The binder, an antibody Fv, covers a patch of the UPF0102 protein EON61_06340 from Alphaproteobacteria where the end of a helix lies beside a strand near the C-terminus and a lysine-bearing turn.

Target sequence: MRRLRERKGRRAENAAALWLQMKGYRILDRRARTPACEIDLIATKKNMLAFVEVKMRSRHETALESVTPGLRRRIEQAARIWTTSRHKLQNHNWRFDIVLMSPGRLPRHMPDAWRAEN

Starting design: VH: DVQLQQSGAELVRPGASVKLSCKASGYTFTSLGVHWVKQTPVHGLEWIGAIHPKYGFSAYSQKFKGKATKTADKSSSTAYMELRSLTSEDSAVYYCTIVTPDVDGFNYWGQGTLVTVSS VL: DIVMTQSPKSMSMSVGERVTLSCKASENVFNELSWYQQKPEQSPKLLIYGASTRHTGVPDRFTGSGSATDFTLTLSSVQAEDLADYYCGQGSAPPITFGAGTKLELK

Backbone model:
Amino acid sequence: MRRLRERKGRRAENAAALWLQMKGYRILDRRARTPACEIDLIATKKNMLAFVEVKMRSRHETALESVTPGLRRRIEQAARIWTTSRHKLQNHNWRFDIVLMSPGRLPRHMPDAWRAEN
Amino acid sequence: DVQLQQSGAELVRPGASVKLSCKASGYTFTSLGVHWVKQTPVHGLEWIGAIHPKYGFSAYSQKFKGKATKTADKSSSTAYMELRSLTSEDSAVYYCTIVTPDVDGFNYWGQGTLVTVSS
Amino acid sequence: DIVMTQSPKSMSMSVGERVTLSCKASENVFNELSWYQQKPEQSPKLLIYGASTRHTGVPDRFTGSGSATDFTLTLSSVQAEDLADYYCGQGSAPPITFGAGTKLELK
């Protein structure tokens, strides 16, 4: 069961990454580990740096409800840690995105799903 | 000077196959997915699918699954789409198009290839 | 699939008039909405992306607005060169889908 869920999670994450790449994003990191949390995908397009949460749900609910305020703060902190050592990215505009994945459904990219100071 | 040069018009018989080409220049061919779009007066613009030359990933609209096969040749910077089992409903203009990293839309289009399926 | 509904289907205009075109999505597409212009015998041309960002070289008289499901393209003063078909397209979820278009004609 754990191995099957990890395989499904990796497939969903790979599908989300591929969809973003087809839309012209470049993937900078995957499953980026930091002391604060793990960021599912980090992508860039022009001067935009997107920190992406890939949510796998059996039902289509609002993505914001599925990402708790506590999790948002951890992702925001992880983004600061990840970006600190990457000087070329210091001038990029940050965006926090969600890609909602469901069995038998197409991915749904939700750009700018939340802002760090809200 | 990004350009997408498509192959010439095709007149084909029902049941045949046709292979359309889209030669890319002015950018790194393997860096971007190539999308294909069908246009008819009845249905307007319809996304067929895309292929990413670097990853070999192909995506198809469910409507076109089995009808269209997409490939890419890195050495010639050319994307191909083969349409098979042609019927009159396949008569259309077919475009190739890309999204470059600086925008969020199809900003470069080929000139289109007219496919006419006649009895 | 996300259905994109454009209105009106066509309209006749005089040079200098203000035009507003509508595009509605069957599901939330956020700001993943683009507008395209197509003149006879030509390929589509990107006008607006991200709902409201003008592509390079697009005149200021073109303004995109809206979000989520309701979008508009406004021409503040139509010129003869603006007579074309106009399509919206969404990029939020595959398959990428387009509206049926609005034809803008000279009166």

Binder residues carry H: or L: for the heavy or light chain and are numbered sequentially along each, while target residues have no prefix. The helix presents Leu18, Trp19, Gln21, Met22 and Lys23, the turn Lys45 and Lys46, and the strand region Leu106 through Pro111. All structures here are models, and every effect on binding is predicted from them rather than measured.

## Variant 1

The substitutions are H: tyrosine 55 to isoleucine and L: asparagine 31 to glutamine. The tyrosine packs against Gln21 and hydrogen-bonds to it, while the asparagine only grazes Pro111. The variant ranks level with the start, which remains the running best. H:Ile55 trades the hydrogen bond for packing on Leu18 alongside Gln21, and L:Gln31 finds no lasting partner. That bond appears dispensable.

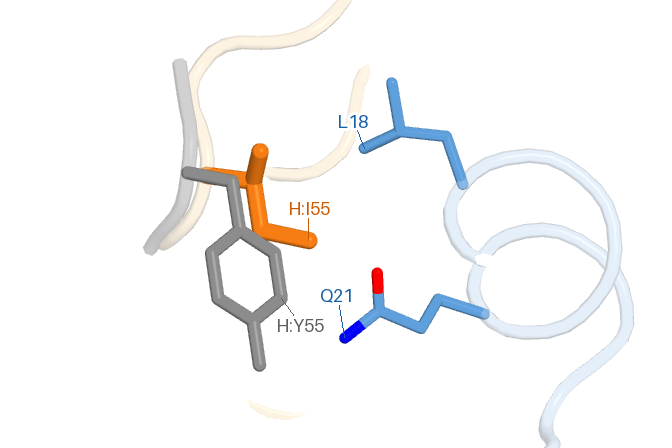
H: tyrosine 55 to isoleucine beside Leu18 and Gln21, with the old side chain gray, the new one orange and the target blue. Throughout, dashed lines are the polar contacts of just the one model drawn; the description keeps to bonds found in a majority of the models.

## Variant 2

Here H: valine 99 goes to arginine, L: asparagine 28 to phenylalanine and L: phenylalanine 30 to tyrosine. The valine brushes Lys23, Gly24 and Lys45, the asparagine brushes Arg108, and the phenylalanine rests on Arg108, Met110 and Pro111. The combination ranks lower and is dropped. L:Phe28 reaches His60 and Arg108, and L:Tyr30 keeps Met110 and Pro111, but H:Arg99 lands near Lys45. Repulsion between these positive charges may explain why hydrogen bonds to Met22 and Lys23 disappear.

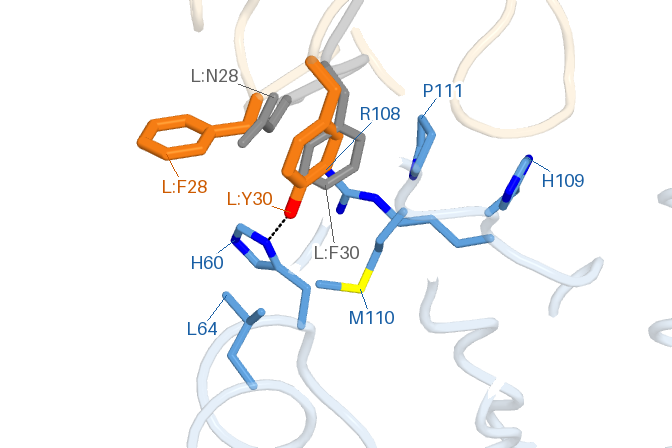
L: phenylalanine 30 to tyrosine and L: asparagine 28 to phenylalanine, with His60, Arg108, Met110 and Pro111.

## Variant 3

This variant takes H: serine 31, which has no stable contact, to lysine, and L: alanine 93, which leans on Arg108, to glycine. It comes out ahead in the prediction and becomes the running best. H:Lys31 also stays clear of the target, and L:Gly93 only skims Trp19, Pro107 and Arg108. The contacts don't explain the gain, though glycine might let CDR-L3 settle more easily against the strand.

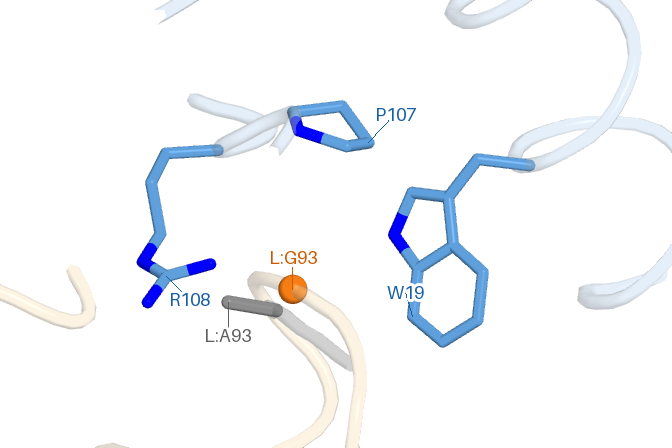
L: alanine 93 to glycine among Trp19, Pro107 and Arg108.

## Variant 4

Next, H: valine 99 changes to glycine, L: asparagine 31 to tyrosine and L: serine 92 to histidine. The valine now packs on Lys23, the asparagine grazes Pro111, and the serine hydrogen-bonds to Trp19 and the His109 backbone. The modelled interaction gets much weaker. Yet L:His92 keeps those bonds and adds His60, and L:Tyr31 covers Pro111 and Asp112. Glycine gives up the Lys23 packing, and that gap or crowding by histidine could outweigh the additions.

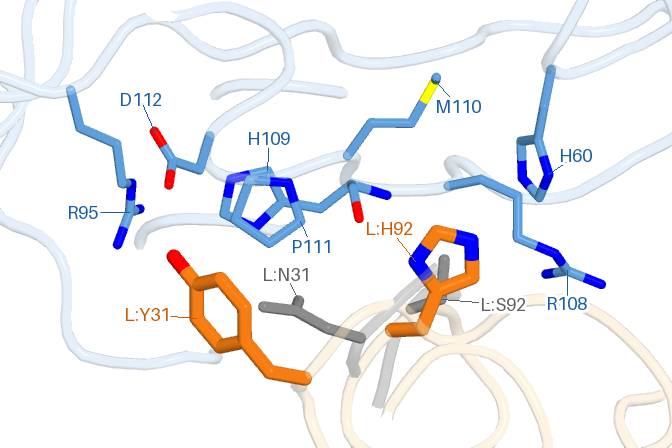
L: serine 92 to histidine and L: asparagine 31 to tyrosine, with His60, His109, Pro111 and Asp112.

## Variant 5

The changes are H: tyrosine 55 to asparagine, H: valine 103 to isoleucine and L: glutamate 32 to tyrosine. The tyrosine lies on Gln21, the valine's backbone bonds to Lys45, and the glutamate pairs with Lys23 while touching Pro111. This set ranks far lower, and the model cannot place the binder reliably. Removing the acid that balances Lys23 is a plausible cause, although there are no trustworthy contacts to check.

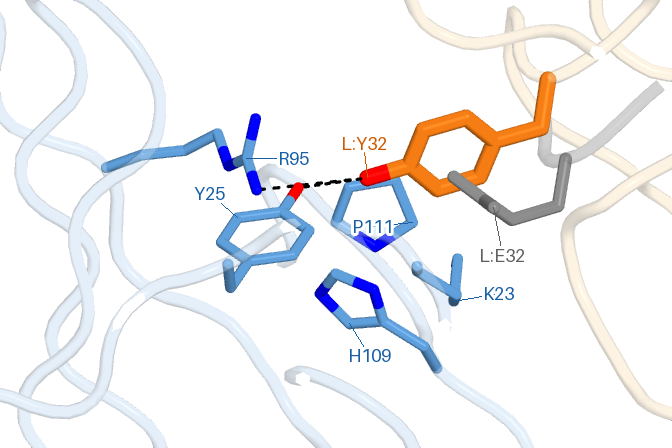
L: glutamate 32 to tyrosine near Lys23, His109 and Pro111.

## Variant 6

Now H: alanine 50 goes to serine, H: tyrosine 55 to tryptophan and L: glycine 93 back to alanine. The alanine just reaches Met22, the tyrosine lies on Gln21, and the glycine skims Trp19, Pro107 and Arg108. The result is computed to be strongly unfavorable, with no dependable docking. Since the start docks with L:Ala93, suspicion leans toward a polar group beside Met22 or the bulky tryptophan.

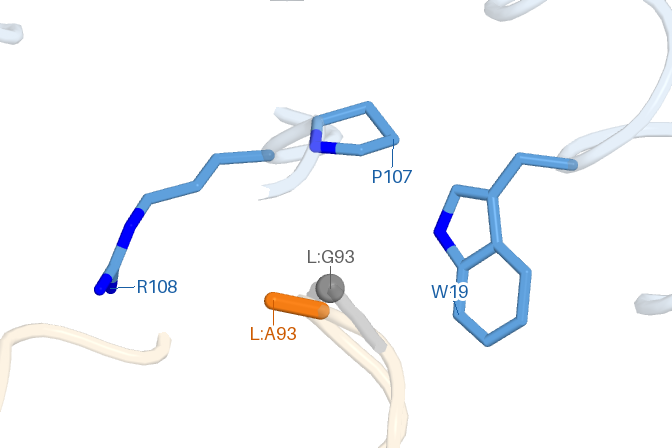
L: glycine 93 to alanine beside Trp19, Pro107 and Arg108.

## Variant 7

This combination is H: serine 58 to threonine, H: valine 99 to isoleucine and L: glycine 91 to isoleucine. The serine has no steady partner, the valine packs on Lys23, and the glycine's backbone bonds to that lysine. The modelled interaction gets stronger, and all three substitutions join the running best. Both isoleucines pack on Lys23, the backbone bond survives, H:Thr58 brushes Met22, and L:Glu32 gains a hydrogen bond to His109. Lysine has a long hydrocarbon stem, so nonpolar neighbors probably suit it while its tip stays paired.

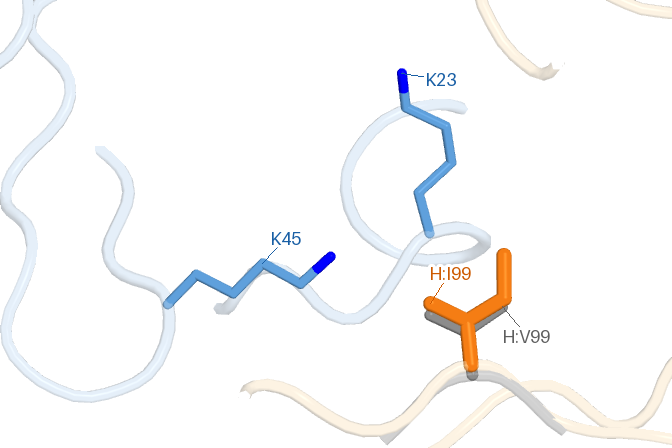
H: valine 99 to isoleucine with Lys23 and Lys45.

## Variant 8

The substitutions are H: tyrosine 55 to histidine, H: proline 101 to glutamine and L: phenylalanine 30 to tryptophan. The tyrosine packs and bonds with Gln21, the proline grazes Gly24, Lys45 and Lys46, and the phenylalanine now covers Ala63, His109 and Met110. Together they rank higher and are carried forward.

H:His55 loses steady contact, but H:Gln101 makes a main-chain hydrogen bond with Lys46, and L:Trp30 spans Arg108, His109 and Met110. H:Trp47 picks up Trp19, and H:His35 packs on Met22 as H:Phe57 leaves it. Replacing proline frees a backbone NH, and an indole offers a broader face, so either could contribute.

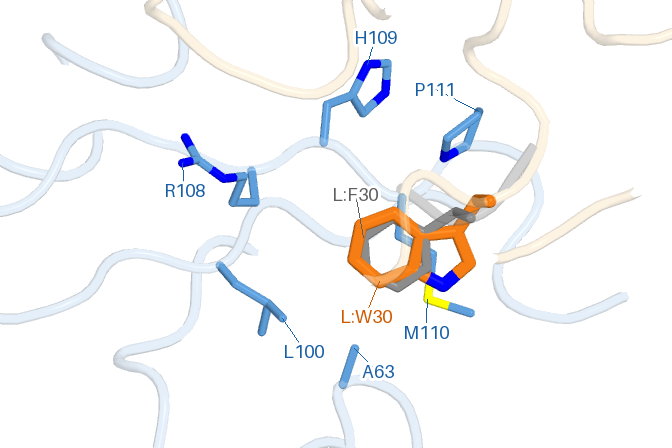
L: phenylalanine 30 to tryptophan with Ala63, Arg108, His109 and Met110.

## Variant 9

Here H: isoleucine 99 becomes lysine, H: aspartate 102 becomes tyrosine and L: glutamate 32 becomes histidine. The isoleucine packs on Lys23, the aspartate grazes Lys46, and the glutamate engages Lys23, His109 and Pro111. The variant falls far behind in the prediction, and its placement is uncertain. It removes two acids and adds a base opposite a cluster of lysines, so charge mismatch is the likely problem.

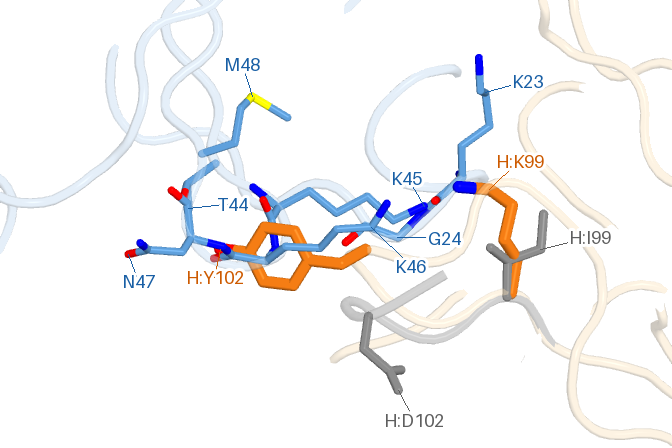
H: isoleucine 99 to lysine and H: aspartate 102 to tyrosine, laid onto the earlier design's pose near Lys23, Lys45 and Lys46.

## Variant 10

This one changes H: histidine 52 to valine, H: aspartate 102 to glutamate and L: tryptophan 30 to valine. The histidine rests on Gln21 and Met22, the aspartate grazes Lys46, and the tryptophan spans Arg108 to Met110. These changes are expected to hurt. H:Val52 lies on Leu18 and Met22, H:Glu102 has no stable contact, and L:Val30 scarcely reaches Pro111. Light-chain bonds to Arg108 and His109 also go, suggesting a looser hold on the strand.

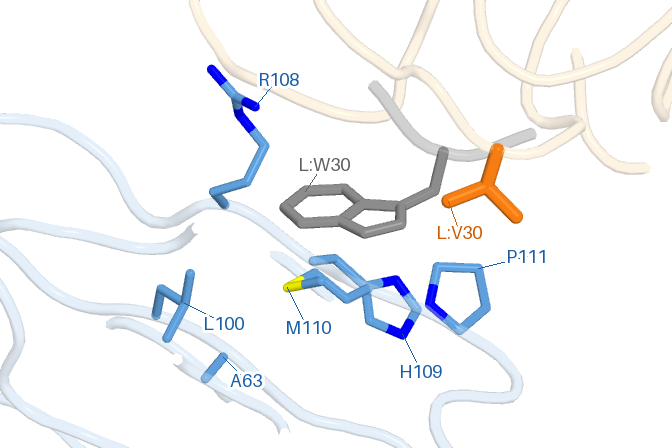
L: tryptophan 30 to valine beside Arg108, His109, Met110 and Pro111.

## Variant 11

Within CDR-L3, L: isoleucine 91 goes to valine, L: glycine 93 to isoleucine and L: proline 94 to leucine. The isoleucine holds Lys23, the glycine lightly touches its neighbors, and the proline packs on Trp19 and Pro107 with a backbone bond to Arg108. The design ranks much lower. L:Val91 keeps its bond but stops packing on Lys23, L:Ile93 meets Arg108, and L:Leu94 lies on Trp19 and Leu106 without the Arg108 bond. Swapping glycine and proline together may reshape the loop.

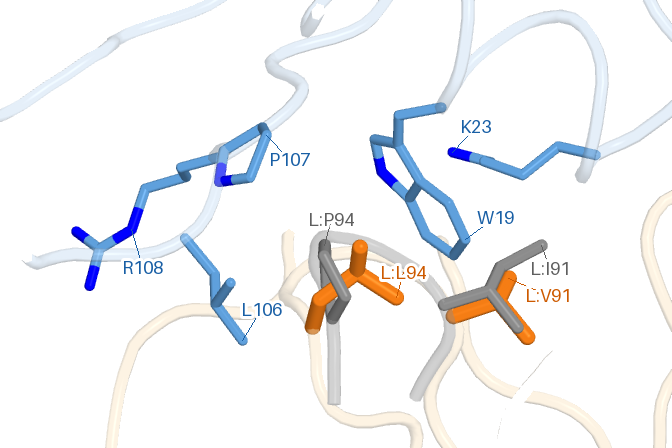
L: proline 94 to leucine and L: isoleucine 91 to valine, with Trp19, Lys23, Leu106 and Arg108.

## Variant 12

The set is H: glutamine 101 to arginine, L: tryptophan 30 to valine and L: proline 94 to glutamate. The glutamine bonds to the Lys46 backbone, the tryptophan covers the strand, and the proline contacts Trp19, Pro107 and Arg108. The ranking is essentially unchanged, so the running best stays. In a shifted pose, L:Glu94 forms a salt bridge with Lys23 and hydrogen bonds to Trp19 and His109. H:Arg101 packs on Arg26 and L:Val30 on Pro111. The glutamate's network may offset the lost indole and Lys46 bond.

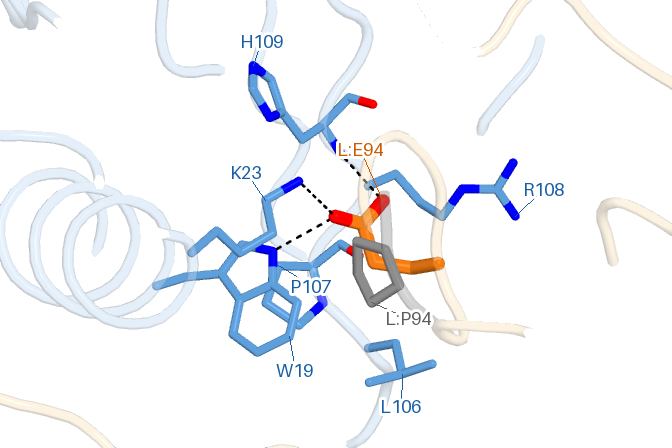
L: proline 94 to glutamate with Trp19, Lys23 and His109, the old binder laid onto the new pose.

## Variant 13

Next come L: isoleucine 91 to histidine and L: glycine 93 to aspartate. The isoleucine packs and bonds with Lys23, and the glycine skims Trp19, Pro107 and Arg108. The pair is computed to be highly unfavorable. L:His91 retains both kinds of contact, and L:Asp93 pairs with Arg105 and touches Arg108. However, the L:Ser92 bond to Trp19 and the L:Glu32 bond to His109 vanish, so the new salt bridge may come at the expense of the loop's fit.

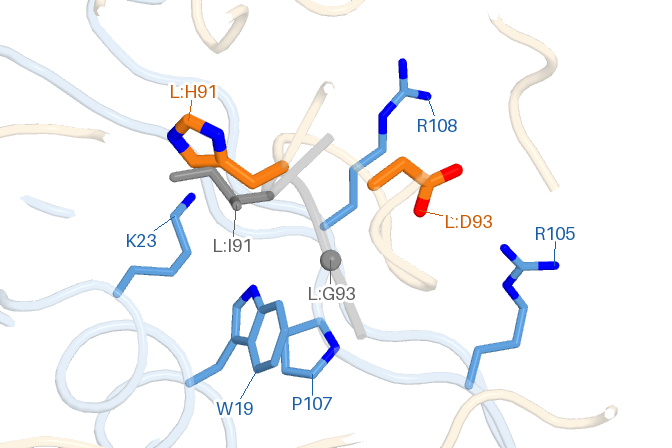
L: isoleucine 91 to histidine and L: glycine 93 to aspartate, with Trp19, Lys23, Arg105 and Arg108.

## Variant 14

Here H: histidine 52 goes to tyrosine, L: isoleucine 91 to glutamate and L: serine 92 to glutamate. They start out contacting Gln21 and Met22, Lys23, and Trp19 and His109, respectively. The prediction puts this variant far behind. H:Tyr52 adds Leu18, and L:Glu92 pairs with Arg108 but loses the Trp19 bond. L:Glu91 keeps only its backbone bond to Lys23. Burying an acid without a salt bridge is costly, which may matter even on this basic surface.

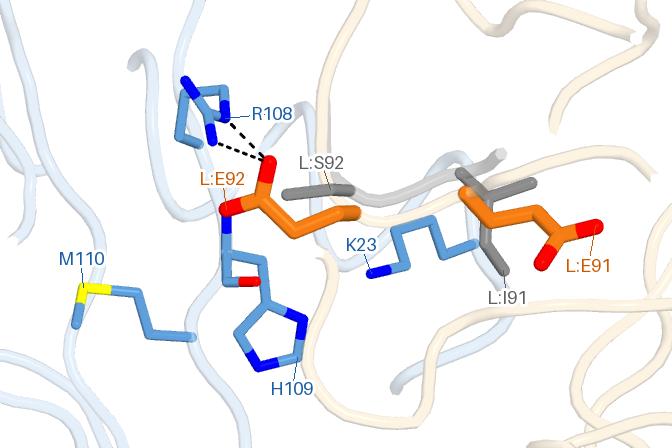
L: serine 92 to glutamate and L: isoleucine 91 to glutamate, with Lys23, Arg108 and His109.

## Variant 15

The substitutions are H: leucine 32 to proline and L: serine 92 to leucine. The leucine grazes Gly24, and the serine links Trp19 with the His109 backbone. The modelled interaction weakens sharply. H:Pro32 brushes Gln21, while L:Leu92 bonds to Trp19 and Lys23 through its backbone but merely packs on His109 and Pro111. Histidine and glutamate kept the His109 bonds and also ranked poorly, so serine's small size may be the common factor, though proline could separately distort CDR-H1.

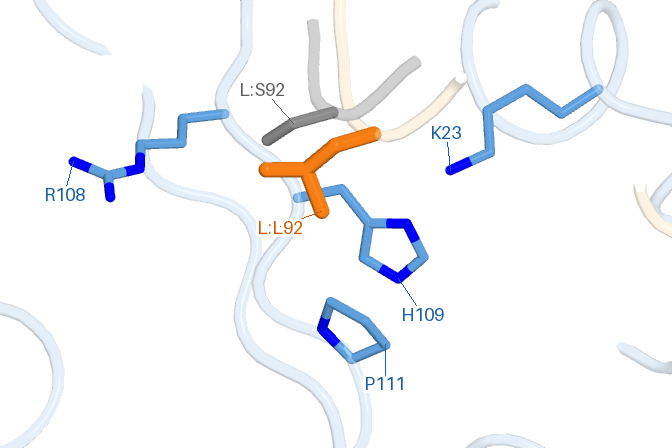
L: serine 92 to leucine with Lys23, His109 and Pro111.

## Variant 16

This variant takes H: alanine 50 to methionine, H: threonine 58 to valine and H: aspartate 104 to methionine. The alanine packs on Met22, the threonine brushes Leu18 and Met22, and the aspartate pairs with Lys45. The changes are expected to hurt considerably. H:Met50 still meets Met22, H:Val58 loses touch, and H:Met104 only grazes Lys45. The missing salt bridge is a likely cost, and H:Trp47 also comes off Trp19.

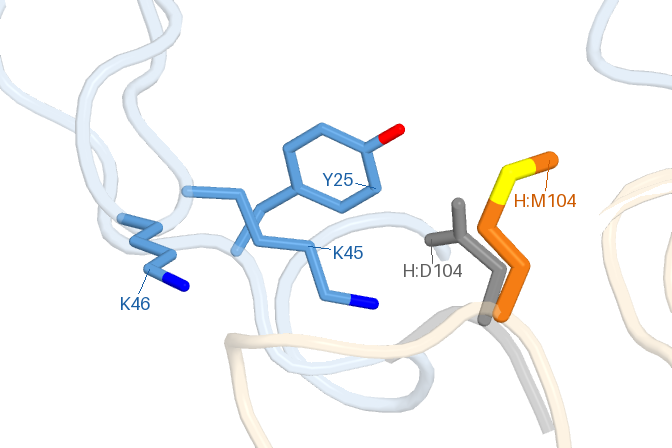
H: aspartate 104 to methionine near Tyr25, Lys45 and Lys46.

## Variant 17

Here H: threonine 58 becomes alanine, H: aspartate 102 becomes glutamine and L: glycine 93 becomes asparagine. All make only glancing contacts, respectively with Leu18 and Met22, with Lys46, and with Trp19, Pro107 and Arg108. The variant ranks lower. H:Ala58 loses contact, H:Gln102 still grazes Lys46, and L:Asn93 packs on Arg108. The main-chain bond between L:Ser92 and His109 disappears, hinting that a side chain at L:93 disturbs the loop.

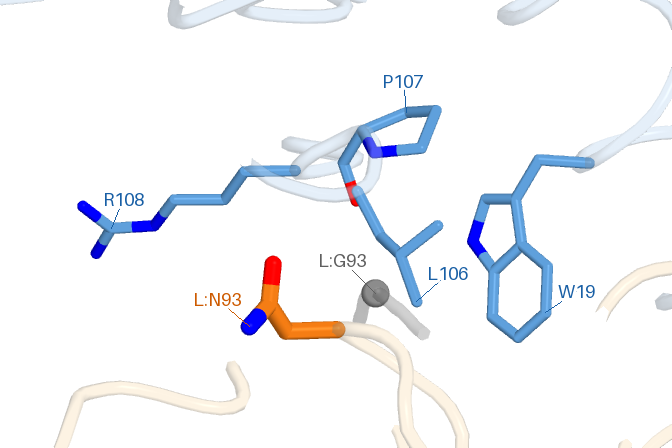
L: glycine 93 to asparagine with Trp19, Pro107 and Arg108.

## The final design and the target's preferences

Variant 8 is the overall best, ranking far higher than the start with a confidently predicted interface. It carries H:Lys31, H:His55, H:Thr58, H:Ile99, H:Gln101, L:Trp30, L:Ile91 and L:Gly93.

Final design: VH: DVQLQQSGAELVRPGASVKLSCKASGYTFTKLGVHWVKQTPVHGLEWIGAIHPKHGFTAYSQKFKGKATKTADKSSSTAYMELRSLTSEDSAVYYCTIITQDVDGFNYWGQGTLVTVSS VL: DIVMTQSPKSMSMSVGERVTLSCKASENVWNELSWYQQKPEQSPKLLIYGASTRHTGVPDRFTGSGSATDFTLTLSSVQAEDLADYYCGQISGPPITFGAGTKLELK

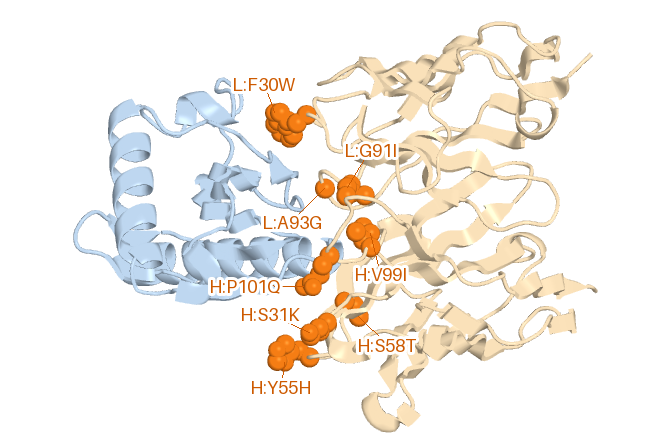
The whole final complex, with the target pale blue, the binder pale orange and side chains that differ from the start as orange spheres.

Because substitutions always come in groups, the preference at any single position is an inference. The predictions favor surrounding Lys23 with nonpolar side chains at H:99 and L:91 and an acid at L:32, with another acid at H:104 for Lys45. Along the strand they favor a broad aromatic at L:30, a small hydrogen-bonding serine at L:92 and glycine at L:93. Proline at L:94 fits against Trp19 and Pro107, although glutamate is tolerated in a shifted pose. H:His35, H:Ala50 and H:His52 cover Met22, and H:101 contributes a backbone bond to Lys46.

The predictions argue against positive charge at H:99, removing the paired acids, and enlarging L:92 or L:93. Extra contacts, even salt bridges, are not expected to help when they displace the hydrogen bonds that hold the light chain against the target.